Biochemist: This site on a MarR family transcriptional regulator mixes greasy helical surfaces with charged side chains and exposed loop backbone. How should a binder cover such a patchwork? Ours is a 65-residue minibinder with two helices.

The target: MAQNAAKAEELVKTLRDTIVSLVRSDGPDLSARQLAVFLTCYLDESGHTVRGLASSLNVSKPAITRALDRLGELDLARRKVDPLDRRSVLVQRTPKGAAYLKEIRSIMGEAATEEARKGRSEEKKEQPARRTLRRVAAA

The starting binder: SPEEEHEKLKEKVDRKFAMLLVIIVHLMRKAGESEETVKLFIKLAFKLRREMLEEMDEDFKEENS

Folding the sequences together gives this model.
């Protein structure tokens, strides 16, 4: 129980640091629906087909198609007719989309490592200044 | 306008928050964290979201008053 609270609090600190880093980065600027489609494509088994995405996200297939068209413009995901079943549309991951997700996970890992290091040396006042929301606003 | 740019920045923060929330919860569950820990993390994350947006509003007022 105390271990659960400490874990959750550490993750929230990592979340704050990662948000700040991503807001400052020049990564793609996706709508909420585009984000949901992107993440489902890469993190969920249902994201391999347009039908699966529509079912998983409880939105129409045309709405999924529009989001995928936007992701395709950014080379973050692609549509392809299934060569074994022409009624099915597959969703393919791209190297750029995989790299973007990997970058996000890397930023999160670096933030988590820094929080653990700060915890060990918190008794000394030689630590770098912490990021603040003012830095996020200035971005 | 400064008001429009401020709202756009808050929207950008909110989109990154939503994306990271989904990713972190997915990773917590893959790692075998209990649903109690996941629910606590989500609760604290939304508290963080509110605090960040409030701080952005306060900073905007100070800079544009």
């Amino acid at each position: 129980m105390a271990q659960n609270a400490a874990k959750a609090e550490e993750l929230v600190k990592t979340l704050r640091d990662t948000i700040v880093s991503l807001v400052r980065s020049d990564g793609p600027d996706l709508s909420a629906r585009q984000l949901a489609v992107f993440l489902t494509c890469y993190l969920d088994e249902s994201g391999h087909t347009v039908r699966g995405l529509a079912s998983s996200l409880n939105v129409s297939k045309p709405a999924i198609t529009r989001a995928l068209d936007r992701l395709g413009e950014l080379d973050l995901a692609r549509r392809k007719v299934d060569p074994l079943d022409r009624r099915s549309v597959l969703v393919q991951r791209t190297p750029k989309g995989a790299a973007y997700l990997k970058e996000i996970r890397s930023i999160m890992g670096e933030a988590a490592t820094e929080e653990a290091r700060k915890g060990r040396s918190e008794e000394k006042k030689e630590q770098p200044a912490r990021r603040t929301l003012r830095r996020v606003a200035a971005a | 306008s400064p008001e429009e740019e401020h709202e756009k920045l808050k929207e950008k923060v909110d989109r990154k928050f939503a994306m990271l929330l989904v990713i972190i919860v997915h990773l917590m569950r893959k790692a075998g964290e209990s649903e109690e820990t996941v629910k606590l993390f989500i609760k604290l994350a939304f508290k963080l979201r509110r605090e960040m947006l409030e701080e952005m509003d306060e900073d905007f007022k100070e800079e544009n008053s």

Structural biologist: We can compare variants. Every structure and every shift in binding here is computed, with no measurement to confirm it.

Biochemist: What do L9W, M19V and E55W do together?

Structural biologist: Computed binding goes down. At the start, binder M19 lies against target L35, L39 and I104, E55 pairs with target R16, and L9 grazes target V23. Valine may fall short of that hydrophobic patch, but the variant has no reliable structure to check.

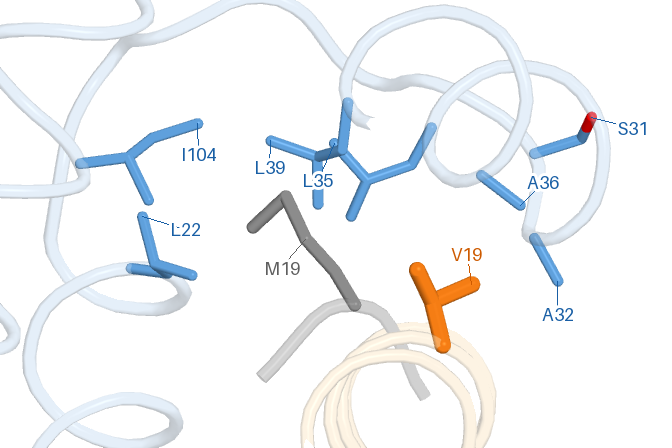
M19V near target L35, L39 and I104, with the old side chain gray, the new one orange and target residues blue. The close-ups each come from a single predicted structure, whose polar contacts are dashed; the text counts only contacts that most of the models share.

Biochemist: And L44K with M52V?

Structural biologist: That design comes out behind the start in the prediction. On helix 2, L44 covers target A8, E9 and V12, and M52 meets target R16 and I19. The new arrangement is uncertain, though adding charge and shortening a side chain could both erode packing.

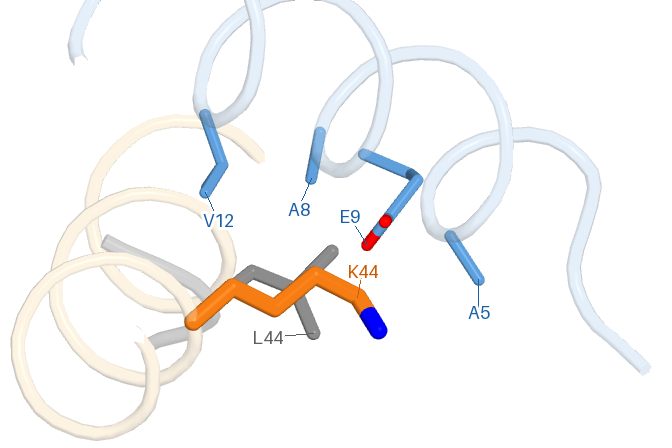
L44K beside target A8, E9 and V12.

Biochemist: What about L9Y alone?

Structural biologist: It is predicted to be deleterious. L9, on helix 1, only brushes target V23, and the tyrosine cannot be placed reliably, so the contacts leave this unexplained.

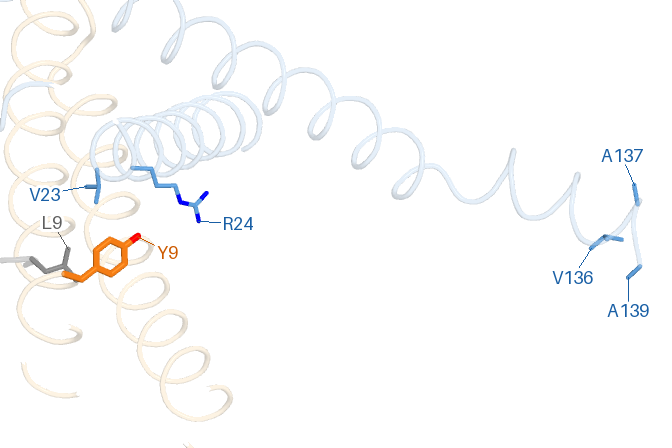
L9Y near target V23 and A137.

Biochemist: I24V with E36L?

Structural biologist: Inferior to the start by the score. Binder I24 rests on target L15 and M108, while E36 hardly reaches target N4. Valine might leave a gap, but no trustworthy model shows it.

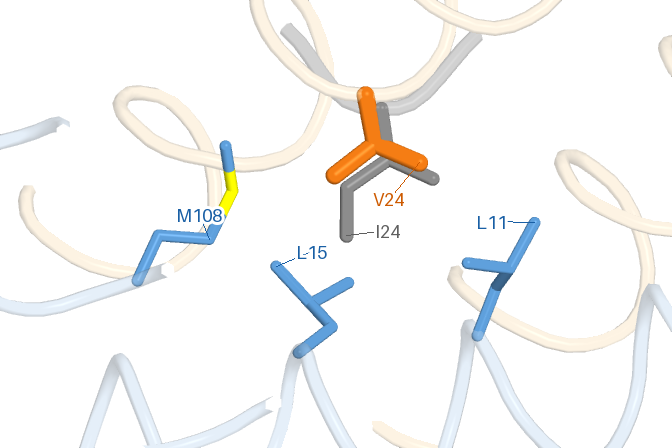
I24V with target L11, L15 and M108.

Biochemist: How does F17V fare?

Structural biologist: It is predicted to destabilize the complex, so the start remains the running best. The ring lies on target L15 and I19. Valine's placement is unresolved, but it is probably too small to cover both.

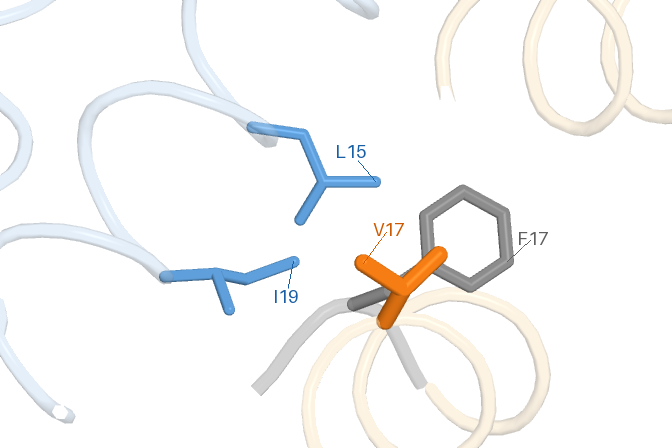
F17V beside target L15 and I19.

Biochemist: And next door, K16I?

Structural biologist: Computed binding goes up sharply, making this the running best. Lysine lies against target L22 and V23; isoleucine keeps both and adds I19. A branched hydrocarbon presumably suits this greasy patch better than a charged chain. The gain comes although binder E55 loses its salt bridge to target R16.

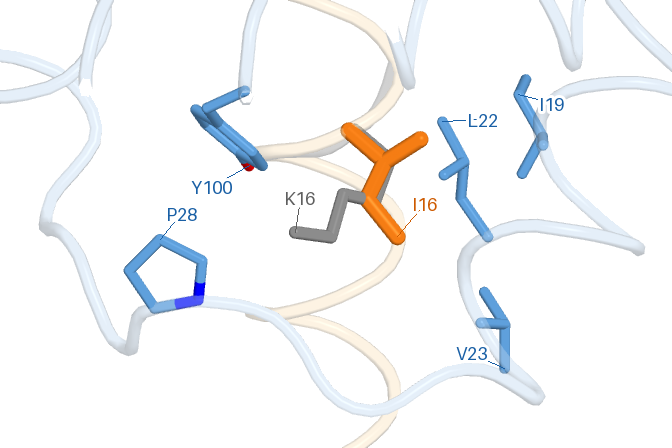
K16I with target I19, L22 and V23.

Biochemist: On that background, K12L and L48I?

Structural biologist: They come out far behind in the prediction. Binder K12 hydrogen-bonds to the backbone of target V23 and S25, which leucine's side chain cannot do. L48 fits against target V12, L15 and R16. With no dependable pose, either change could be responsible.

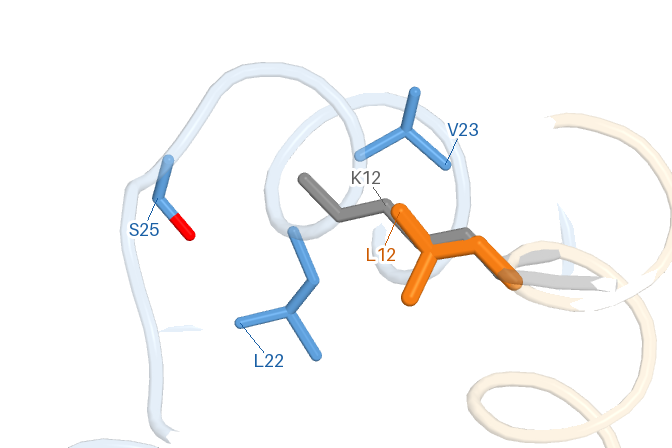
K12L, overlaid on the earlier design's pose, near target L22, V23 and S25.

Biochemist: What of K12V with L27D?

Structural biologist: The pair is predicted to be strongly beneficial and joins K16I in the running best. Binder L27 only skims target R105 and M108, whereas aspartate forms a salt bridge with R105. Binder V12 gives up the backbone hydrogen bonds and makes no lasting contact. The new charge pair is a plausible explanation, though neither change is tested alone.

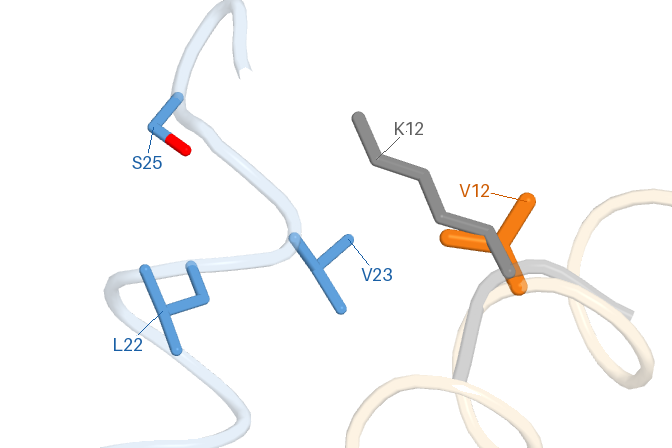
K12V near target L22, V23 and S25.

Biochemist: Then L9I, V12K and M28E?

Structural biologist: Superior by the score, so all three carry forward. The restored K12 again bonds to the backbone of target V23 and S25. E28 keeps methionine's contact with target L11 and adds a salt bridge to target K7, which binder E33 stops packing against. Position 9 trades a glancing touch on target V23 for one on A137. Their contributions cannot be separated.

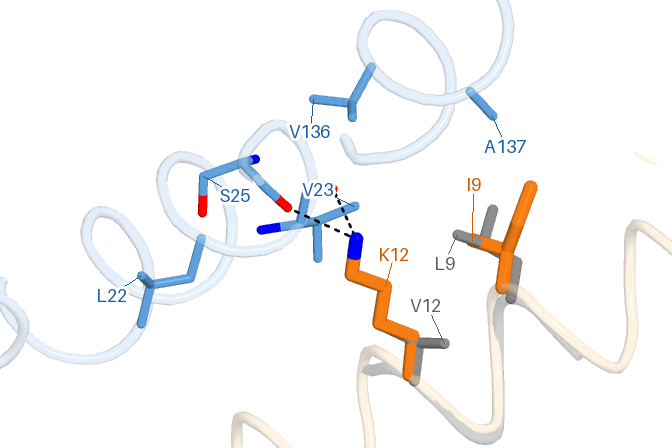
V12K and L9I with target V23, S25 and A137.

Biochemist: How about R15K, D27M and L44I?

Structural biologist: Computed binding goes down steeply. At binder position 15, lysine keeps the hydrogen bond to target L30's backbone but loses arginine's salt bridge to target D29. M27 cannot pair with target R105, and I44 holds target V12 but lets go of A8. The lost charge pairing probably matters.

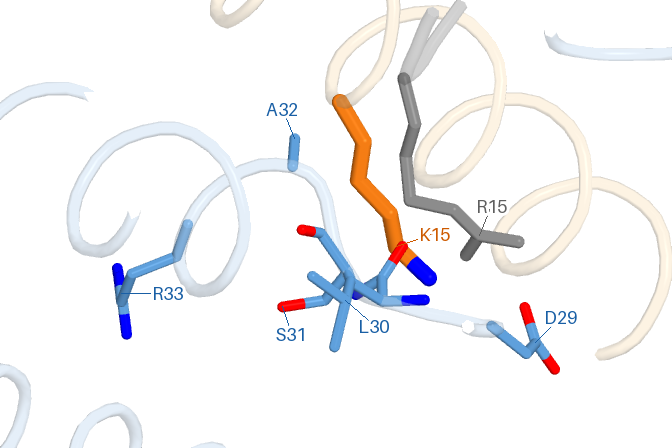
R15K beside target D29, L30 and S31.

Biochemist: L20R, I24S and L40I?

Structural biologist: These are predicted to destabilize the complex greatly. R20 brings a charge among target L15, L22 and M108 and drops leucine's contact with target I19. S24 gives up packing on target L11 and L15 and scarcely reaches M108. I40 still covers target A5 and A8, so I suspect the polar groups in the hydrophobic center.

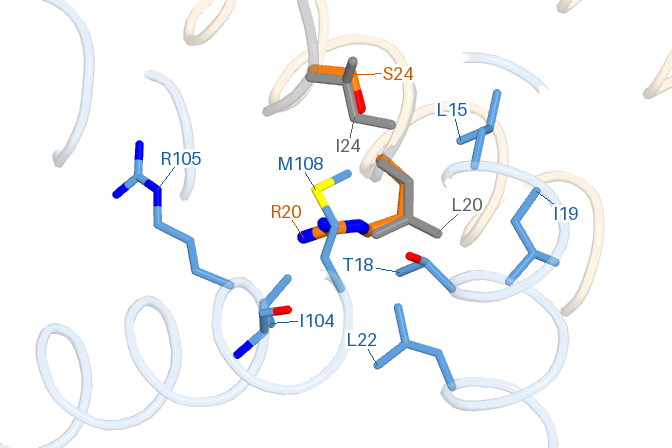
L20R and I24S among target L15, I19, L22 and M108.

Biochemist: What does the charge reversal E28R do?

Structural biologist: It is predicted to be neutral, and the running best keeps E28. Arginine loses the salt bridge to target K7 but still leans on target L11, suggesting that this bridge contributes little.

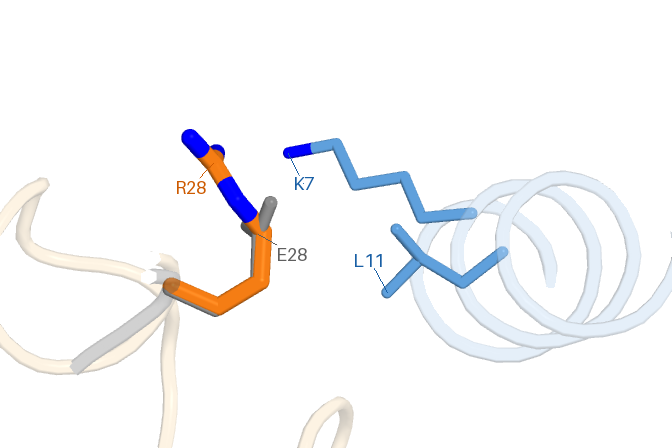
E28R with target K7 and L11.

Biochemist: And K12V, I23W and M56W?

Structural biologist: Far inferior by the score. W23 keeps isoleucine's contacts with target L39, L101 and M108 and reaches further, but binder V22 and H26 lose their packing on target L39 and L43, perhaps crowded off by the ring. Binder K12's hydrogen bonds also go, and W56 abandons methionine's contact with target L133.

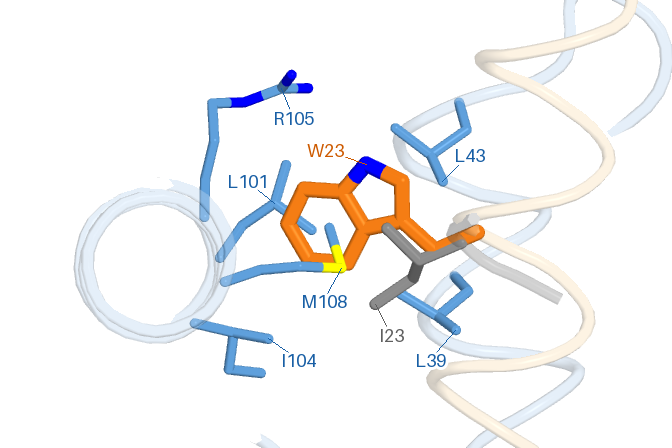
I23W among target L39, L43, L101 and M108.

Biochemist: What happens with R15K, L40E and A45Y?

Structural biologist: The design is predicted to be strongly deleterious. K15 again lacks the bridge to target D29. E40 keeps target A8 but loses A5, while Y45 presses on target L15, which alanine only grazes. Hydrogen bonds from binder K12 to target S25 and binder E36 to target N4 also disappear, so the blame may be shared.

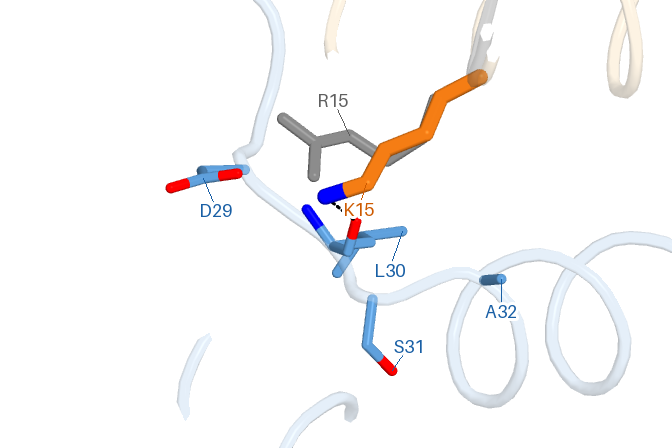
R15K near target D29, L30, S31 and A32.

Biochemist: L40I, A45Q and D59L?

Structural biologist: That combination comes out far behind in the prediction. In the running best, L40 sits on target A5 and A8, A45 just reaches target V12 and L15, and D59 lies against target R134. Glutamine may fit poorly in alanine's greasy surroundings, but without a credible pose that is conjecture.

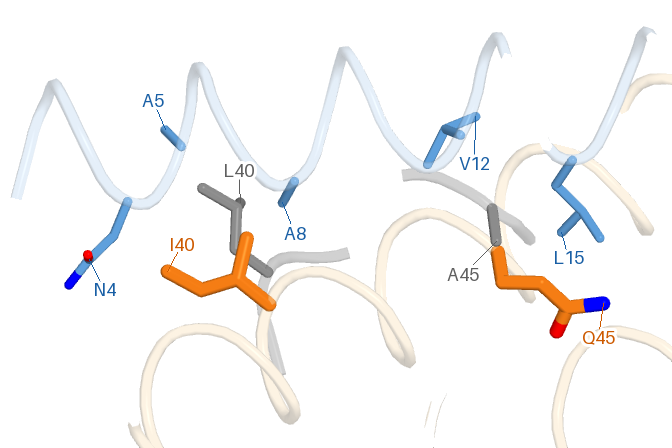
L40I and A45Q with target A5, A8, V12 and L15.

Biochemist: And H26A?

Structural biologist: Computed binding goes down. Histidine rests against target L43 and hydrogen-bonds to its backbone. Alanine does neither, which likely explains the loss.

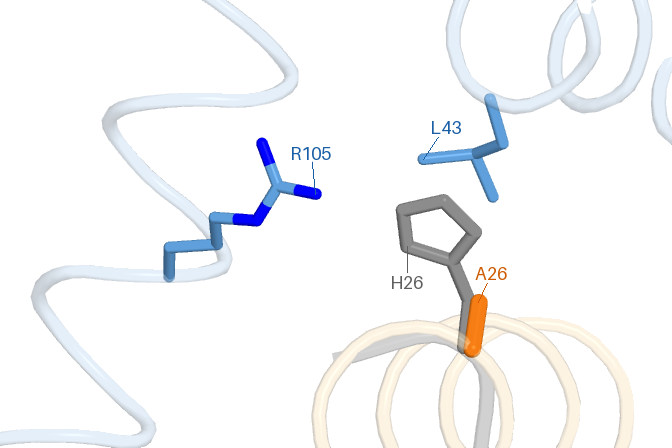
H26A near target L43 and R105.

Biochemist: Which design is best overall?

Structural biologist: The one carrying L9I, K16I, L27D and M28E. Its interface is modelled with confidence, and its predicted binding is far better than the start's.

Its sequence: SPEEEHEKIKEKVDRIFAMLLVIIVHDERKAGESEETVKLFIKLAFKLRREMLEEMDEDFKEENS

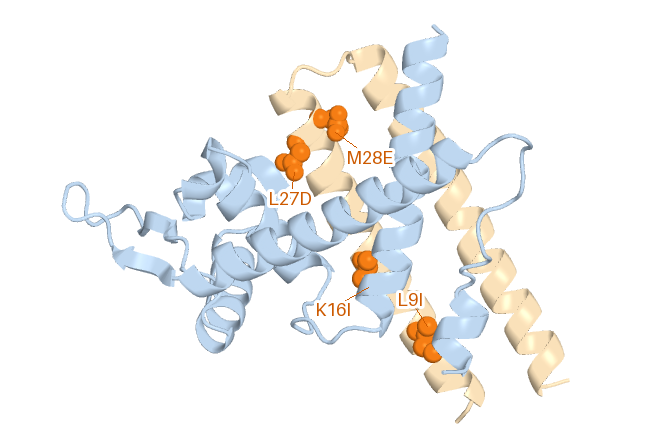
The whole final complex, with the target pale blue, the binder pale orange and side chains that differ from the start as orange spheres.

Biochemist: So what does this target want from a binder?

Structural biologist: The predictions favor a hydrophobic face on binder helix 1. Single changes support isoleucine over lysine at 16 and phenylalanine over valine at 17. Binder M19, L20, I23 and I24 continue that face, and L40, F41, L44, L48 and M52 extend it along helix 2, though the evidence there comes from contacts or grouped changes.

Around that core, they favor polar groups with partners: binder R15 for target D29, binder D27 for target R105, and binder H26 for target L43's backbone. Binder K12 also reaches target backbone, although one design improves without it. Position 28 accepts either charge while packing on target L11.

The predictions generally disfavor shrinking core side chains or putting charge among them. They also counsel caution with bulky aromatics at binder positions 9, 23 and 45: touching more of the target need not improve computed binding.